# Mutating a minibinder against an MmcB-related protein

The binder covered a surface of the target, a DNA repair protein MmcB-related protein from Rhodobacterales, where one side of a helix lay beside several strands and their loops. Aromatic and aliphatic side chains shared this surface with acidic and basic ones. The binder, a helical protein of 70 residues, met it with its second and third helices and the loop between them.

Target sequence: MPDDRHDPFAHDGPDDRAPAPSDALAEALLCLAADQPEPRPGQVLARGVCRHLLSHGFVTVEELTPVQGLRVDVMALGPKGEVWVIECKSSRADYTSDRKWQGYLEWCDRFFWAVDEAFPSELLPAETGLIVADGYDAEILRLGPETKLAGARRKTVTQKFARHAALRAQALRDPGARLGW

Starting binder: DVLERIRRAYDDGDLDEEEYYAVDALYRLKQRARRRGRDPDAYVELVGKAYADNPELWAKILRLLDEIEA

A model of the two together, with the target as the first chain:
């Protein structure tokens, strides 16, 4: 299905100091064009999920990689140190092609699918959490089982969460900063 | 109001964690349906599908919300 966009940056050459106005403008236009005509369905669901979880005292990061090869859509950290992982699925095909999701169970206390109202939720494994969302709100329909992380793994994932959030906050504050070196 | 009563029931131990989230979600979705001119029973059905494998819990969730709304 030709639908998800890659957003290639136009200025990935070796000269990264003092970007020319045309390079910065070109990058902004590419990001705008990539997001404008059709927002990615997973980004829409994740926004609603993050908004809702904040009302329950959970803070979130998106696209964290707790271990090589596993990128989660949303990880949430609760006020009592709870670690939840939420995977957003926009269609039957999106769900059926995901062959790695069981690996996320080792990196959270609870695991949830987030889907819209139209998603055939009966396809989802019964022993998982379920969230219904749109881009503005969400509701937790069921929690699913809790399998508490061991203390060492909880410490590791919480540190990764903190570093990921801090890097994202720095990138927002200083989008021109050189990264990677 | 009803959301505050749901939260208080949880804080007092009358709802466990799973019951709290389910009752809260059910009430909020029913209110959303009313605001949008949609049938609240469609959302009750949506939530009920999430509990198809645990009909006793689903029945309890419905009863708990009814008691809190009363």
């Amino acid at each position: 299905m030709p639908d998800d966009r890659h957003d290639p940056f136009a200025h990935d050459g070796p000269d990264d100091r003092a970007p020319a106005p045309s390079d910065a403008l070109a990058e902004a236009l590419l990001c705008l064009a990539a997001d404008q005509p059709e927002p990615r369905p997973g980004q829409v669901l994740a926004r609603g999920v993050c908004r809702h979880l904040l009302s329950h005292g959970f803070v979130t990061v998106e696209e964290l990689t707790p271990v090589q090869g596993l990128r989660v859509d949303v990880m949430a950290l609760g006020p009592k140190g709870e670690v939840w992982v939420i995977e957003c699925k926009s269609s039957r095909a999106d769900y059926t092609s995901d062959r790695k999701w069981q690996g996320y169970l080792e990196w959270c206390d609870r695991f949830f699918w987030a889907v819209d109202e139209a998603f055939p939720s009966e396809l989802l494994p019964a022993e998982t959490g379920l969230i219904v969302a749109d881009g503005y709100d969400a509701e937790i329909l069921r929690l699913g089982p809790e399998t508490k992380l061991a203390g060492a793994r909880r410490k590791t994932v919480t540190q990764k969460f903190a570093r990921h959030a801090a890097l994202r906050a720095q990138a927002l504050r200083d989008p021109g900063a050189r990264l990677g070196w | 109001d009803v959301l505050e009563r749901i939260r208080r029931a949880y804080d007092d131990g009358d709802l466990d964690e799973e019951e709290y989230y389910a009752v809260d979600a059910l009430y909020r979705l029913k209110q959303r349906a009313r605001r949008r001119g949609r049938d609240p029973d469609a959302y009750v059905e949506l939530v009920g599908k999430a509990y198809a494998d645990n009909p006793e819990l689903w029945a309890k969730i419905l009863r708990l919300l009814d008691e809190i709304e009363a």

All structures were computed, and computation rather than experiment decided whether a mutation strengthened, weakened or maintained binding. Each trial mutated the incumbent, the best design so far, and was compared with it. Mutated positions always belong to the binder, and target residues are identified as such.

## Trial 1: L29->N

L29, in helix 2, rested against target V132 and E139. Replacing it with asparagine sharply decreased predicted affinity, and the mutation was dropped. The variant could not be placed reliably on the target. A polar amide was probably a poor substitute for leucine beside a valine.

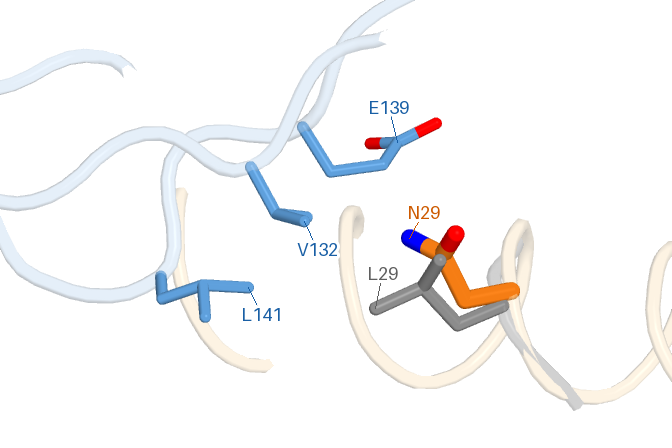
L29->N overlaid on the earlier pose near target V132, E139 and L141, with the old side chain gray, the new one orange and the target's residues blue. Dashes in these pictures mark polar contacts in a single prediction; the discussion ignores those that don't recur across predictions.

## Trial 2: V47->I

V47, in helix 3, only grazed target L141. The isoleucine variant was predicted to bind far worse and was rejected. I47 made fuller contact with L141, but the binder shifted, losing the hydrogen bond from the backbone of A50 to target R142 and bringing its E17 near the like-charged target E146. The extra methyl group may have displaced a close fit.

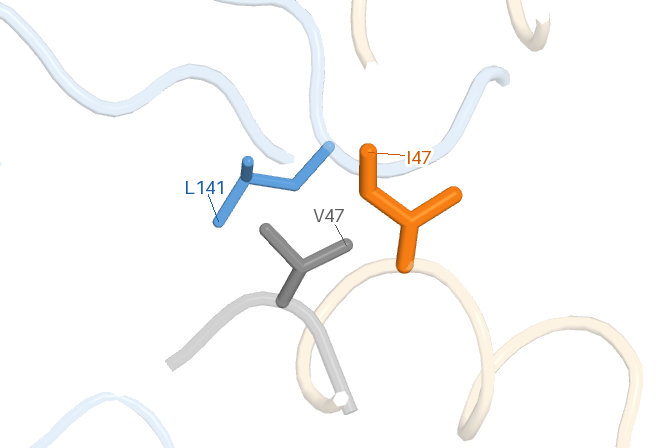
V47->I beside target L141.

## Trial 3: R28->W

R28, in helix 2, lay against target E139. The tryptophan variant scored far below the incumbent and was discarded. No dependable pose emerged. A rigid, uncharged indole likely suited this acidic patch less well than a flexible cation.

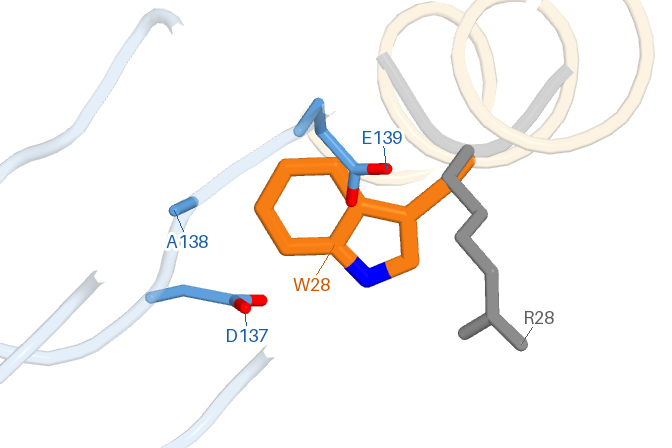
R28->W overlaid on the earlier pose near target D137, A138 and E139.

## Trial 4: R28->K

The same arginine, against target E139, was changed to lysine. Predicted affinity was essentially unchanged, and the incumbent stayed. K28 kept the contact with E139, although binder Y20 lost its contact with target H56. Together with the tryptophan result, this suggested that a long, positive side chain mattered more than arginine specifically.

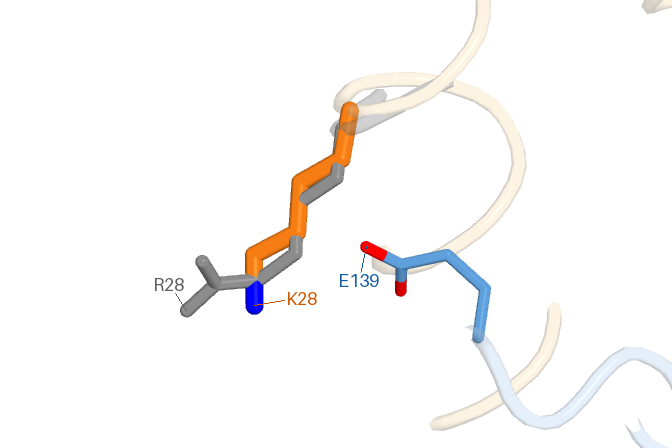
R28->K beside target E139.

## Trial 5: E17->W, R32->Y, Y43->K

In helix 2, E17 formed a salt bridge with target R110 and touched target L143, while R32 paired with target D137 and E139. In helix 3, Y43 leaned on target E117 and hydrogen-bonded to it. The combination was predicted to diminish binding greatly and was not kept. The complex had no reliable geometry. Removing salt bridges at separate sites was a plausible cause, though no mutation could be singled out.

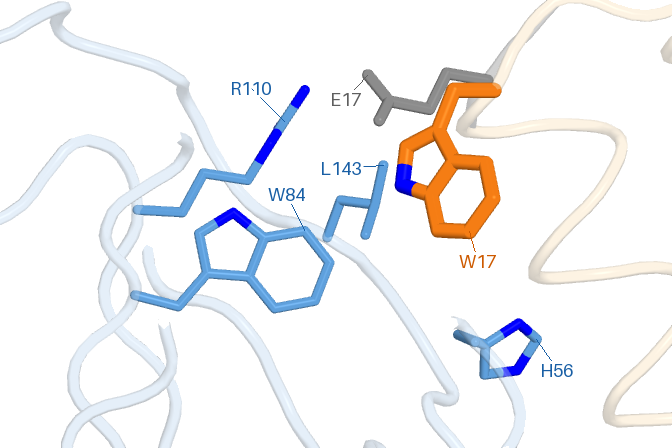
E17->W overlaid on the earlier pose near target H56, W84, R110 and L143.

## Trial 6: R38->Y, Y43->Q, Y51->F

Loop residue R38 and Y43 both held target E117, by a salt bridge and a hydrogen bond respectively. Y51, in helix 3, hydrogen-bonded to the backbone of target L141 and lay against L141 and R142. Predicted affinity decreased steeply, so the incumbent remained. The binder's placement was uncertain. Both partners of E117 had changed, and phenylalanine lacked a hydroxyl to offer the backbone; either could have contributed.

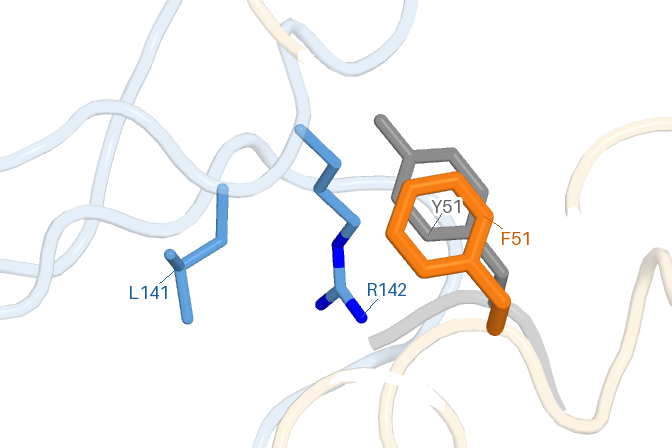
Y51->F overlaid on the earlier pose near target L141 and R142.

## Trial 7: E18->R, A25->D, A50->V

In helix 2, E18 brushed target L143, and A25 sat lightly against target E139, I140 and L141. A50, in helix 3, hydrogen-bonded through its backbone to target R142. This variant was predicted to bind much worse and was set aside. It yielded no trustworthy pose. Aspartate may have put an unwelcome charge beside E139 and nonpolar side chains, but its effect was not isolated.

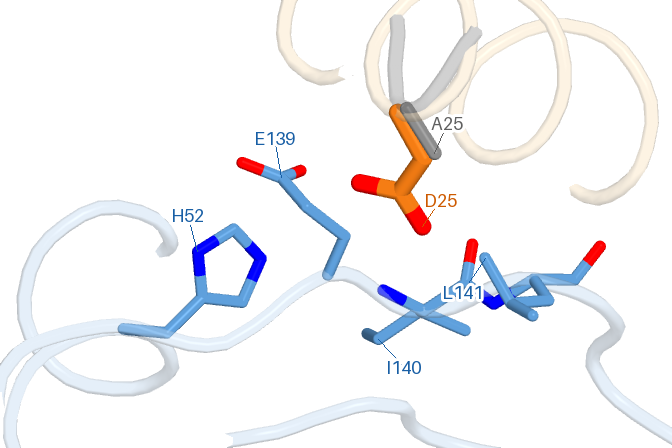
A25->D overlaid on the earlier pose near target H52, E139, I140 and L141.

## Trial 8: E17->D, L29->I, Y51->W

These mutations conserved the chemistry of the partners of target R110 (E17), V132 and E139 (L29), and L141 and R142 (Y51). The variant scored well below the incumbent and was rejected. D17 kept its salt bridge but left target L143 and approached target E146. I29 lost V132, and W51 retained only the backbone hydrogen bond. The binder also shifted, breaking the bridge from R38 to target E117. Similar chemistry apparently did not make up for altered shape.

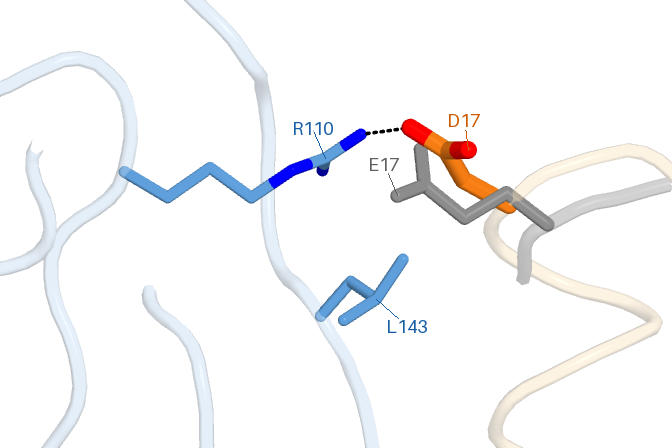
E17->D beside target R110 and L143.

## Trial 9: D24->Y, R28->E, R38->Y

D24, in helix 2, sat near the like-charged target E139, which R28 touched, and R38 paired with target E117. Together the mutations were predicted to diminish binding severely, and the set was dropped. No binding mode was established. Reversing one positive charge and removing another, both facing target acids, may have outweighed any effect at position 24.

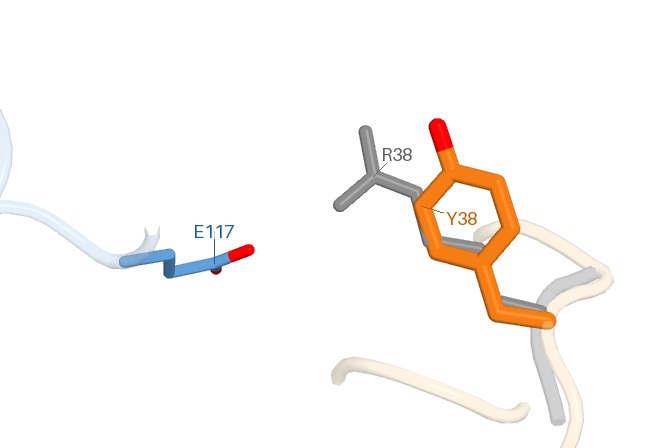
R38->Y overlaid on the earlier pose near target E117.

## Trial 10: E18->D, R32->K, N54->D

E18 skimmed target L143, R32 bridged to target D137 and E139, and loop residue N54 had no lasting target contact. A large decrease in predicted affinity followed, leaving the incumbent in place. The model gave no reliable pose, and the original contacts did not explain so large a loss from such mild substitutions.

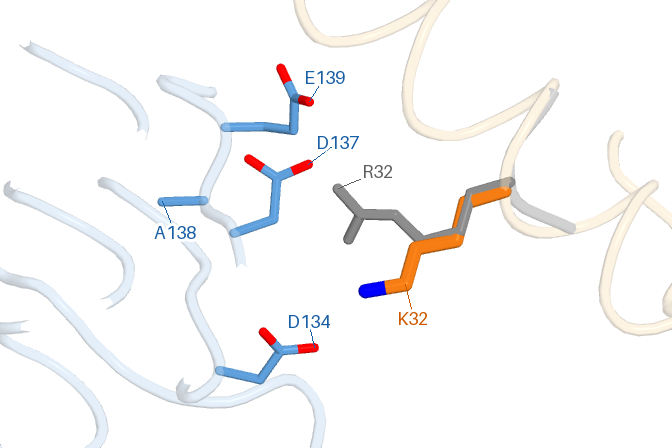
R32->K overlaid on the earlier pose near target D134, D137, A138 and E139.

## Trial 11: Y21->K, A25->V, R38->L

Y21, in helix 2, nestled among target H56, W84, I140 and L143. A25 lay just within reach of target E139, I140 and L141, and R38 paired with target E117. The variant was predicted to bind far worse and was discarded. It could not be positioned with confidence. Lysine in a largely nonpolar pocket was a likely liability, although crowding by valine or the lost salt bridge could also have mattered.

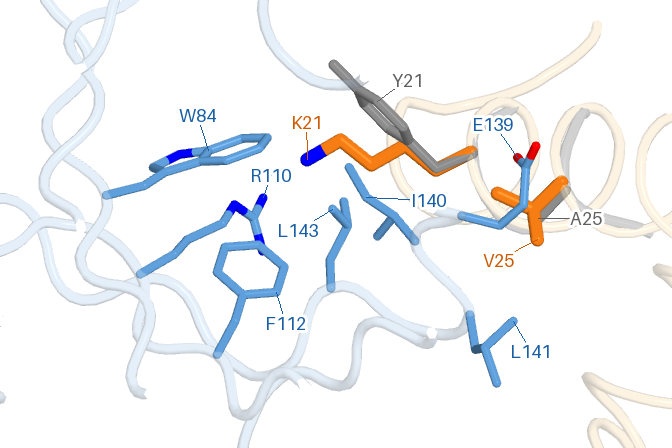
Y21->K and A25->V overlaid on the earlier pose near target W84, R110, E139, I140, L141 and L143.

## Trial 12: D11->A

D11, in helix 1, made no persistent contact with the target. The alanine variant scored about level with the incumbent and was not adopted. A11 made no such contact either, consistent with a position outside the interface.

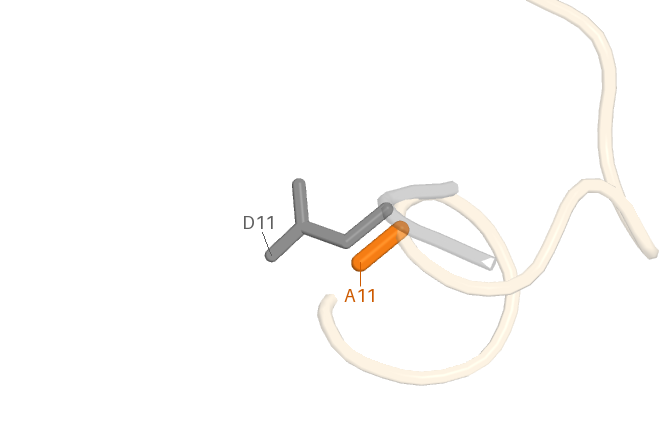
D11->A, with no target residue close enough to be drawn.

## Trial 13: Y10->R, R36->E, L46->M

Y10, in helix 1, had no stable target contact. R36, in helix 2, grazed target D134, and L46, in helix 3, lightly touched target E117, V132 and L141. Predicted affinity increased, and the variant became the incumbent. M46 settled against V132, while R10 and E36 had no steady target contacts and binder R32 lost its bridge to target E139. Flexible methionine may have fitted the nonpolar surface better, but it was not tested alone.

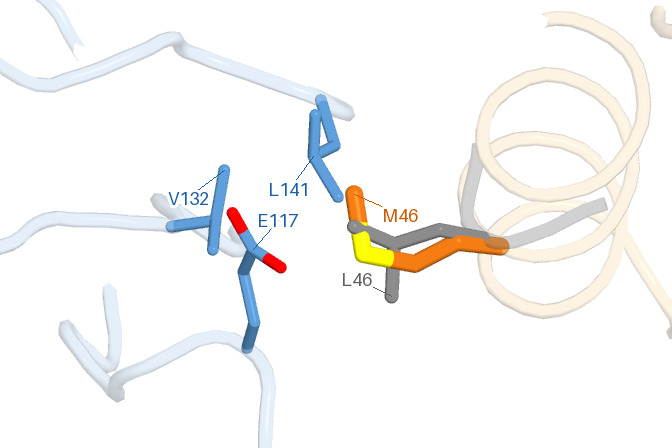
L46->M beside target E117, V132 and L141.

## Trial 14: Y21->W, V47->I, A50->V

This trial enlarged Y21, lodged among target H56, W84, I140 and L143; V47, at the edge of target L141; and A50, whose backbone bonded to target R142. The variant scored far below the new incumbent and was rejected. W21 kept the same neighbors, I47 met L141, and V50 touched target L130, L141 and R142. However, the backbone hydrogen bond disappeared, and binder M46 left target V132. The bond had also been lost with V47->I alone, suggesting that helix 3 had little room for added bulk here.

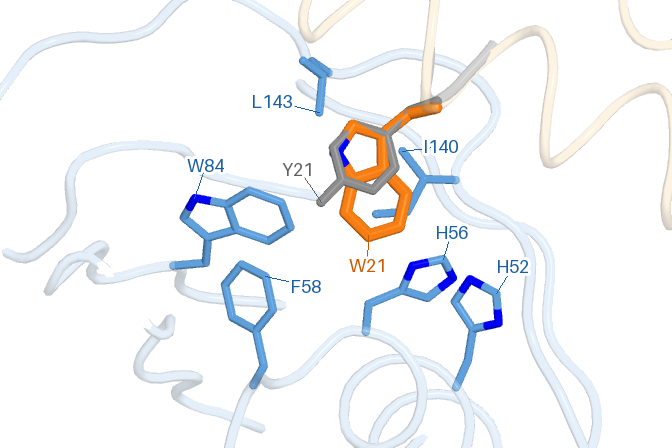
Y21->W among target H52, H56, F58, W84, I140 and L143.

## Trial 15: Q31->E, R32->K, Y51->H

Q31, in helix 2, had no regular target contact, and R32 now paired with target E117. Y51 lay against target L141 and R142 and bonded to the L141 backbone. The combination was predicted to boost binding and was carried forward. H51 preserved the hydrogen bond and the R142 contact, E31 stayed free of the target, and K32 only brushed target E117 and D134. Elsewhere, binder M46 gained contact with L141, and binder Y20 hydrogen-bonded to target H56. The smaller ring may have let helix 3 seat better, though credit could not be assigned. R32->K, also present in trial 10, was tolerated in this context.

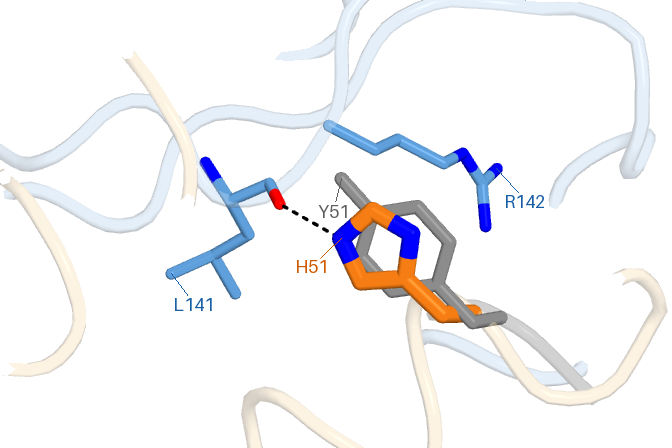
Y51->H beside target L141 and R142.

## Trial 16: D24->Y

D24 still sat close to the like-charged target E139. With tyrosine there, the design was predicted to bind better and became the incumbent. Y24 lay against target H52 and H56, and binder R28 gained salt bridges to target D137 and E139, although the Y20 hydrogen bond was lost. The mutation probably relieved repulsion while adding aromatic contact. Its benefit here suggested that the accompanying mutations, or the earlier background, accounted for the loss in trial 9.

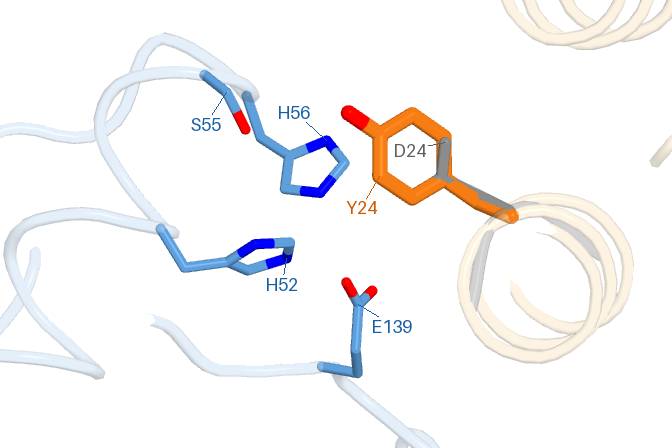
D24->Y near target H52, S55, H56 and E139.

## Trial 17: E17->D, E18->A, R38->K

E17 paired with target R110 and touched target L143, E18 grazed L143, and R38 paired with target E117. Predicted affinity decreased markedly, and the mutations were not retained. No reliable pose was found. Both salt-bridging residues kept their charge but became shorter, so reach may have mattered, although neither change was isolated.

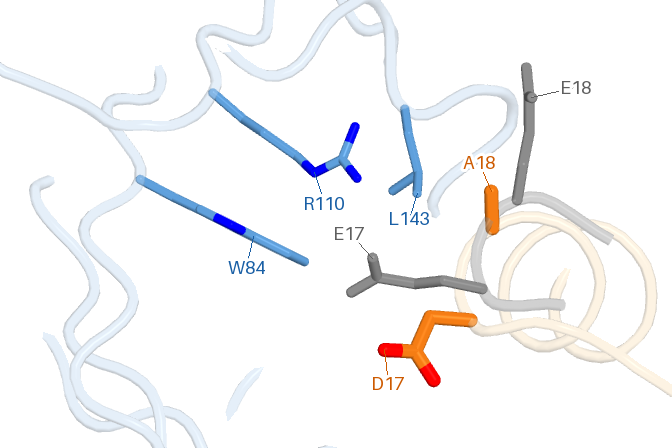
E17->D and E18->A overlaid on the earlier pose near target W84, R110 and L143.

## The final design

The best design came from trial 16 and carried Y10->R, D24->Y, Q31->E, R32->K, R36->E, L46->M and Y51->H. It was predicted to bind far better than the starting binder, and its interface was modelled with confidence.

Final binder: DVLERIRRARDDGDLDEEEYYAVYALYRLKEKARREGRDPDAYVEMVGKAHADNPELWAKILRLLDEIEA

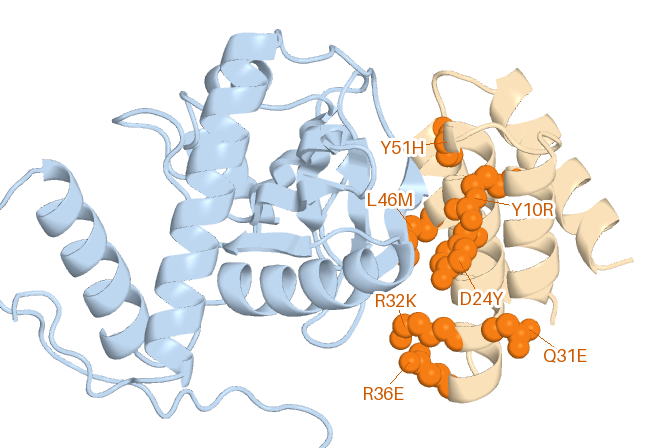
The final complex, with the target pale blue, the binder pale orange and the side chains that differ from the start shown as orange spheres.

## What this target wants from a binder

Along helix 2, the predictions favored aromatic side chains: Y21 among target H56, W84, I140 and L143, with Y20 and Y24 against the histidine-bearing target helix. They also favored leucine over asparagine at position 29, and a long cation at position 28 facing target D137 and E139.

The best-scoring design kept E17 opposite target R110, and R38 and Y43 at target E117. Every variant that altered these residues scored far lower, though always with other mutations present. Along helix 3, the predictions favored nonpolar M46 against target V132 and L141, small residues at positions 47 and 50, and a hydrogen-bonding ring at position 51, with histidine in the best design.

The predictions argued against acidic side chains near target E139, a bulky ring at position 28, and added bulk beside target L141 that cost the backbone hydrogen bond to target R142.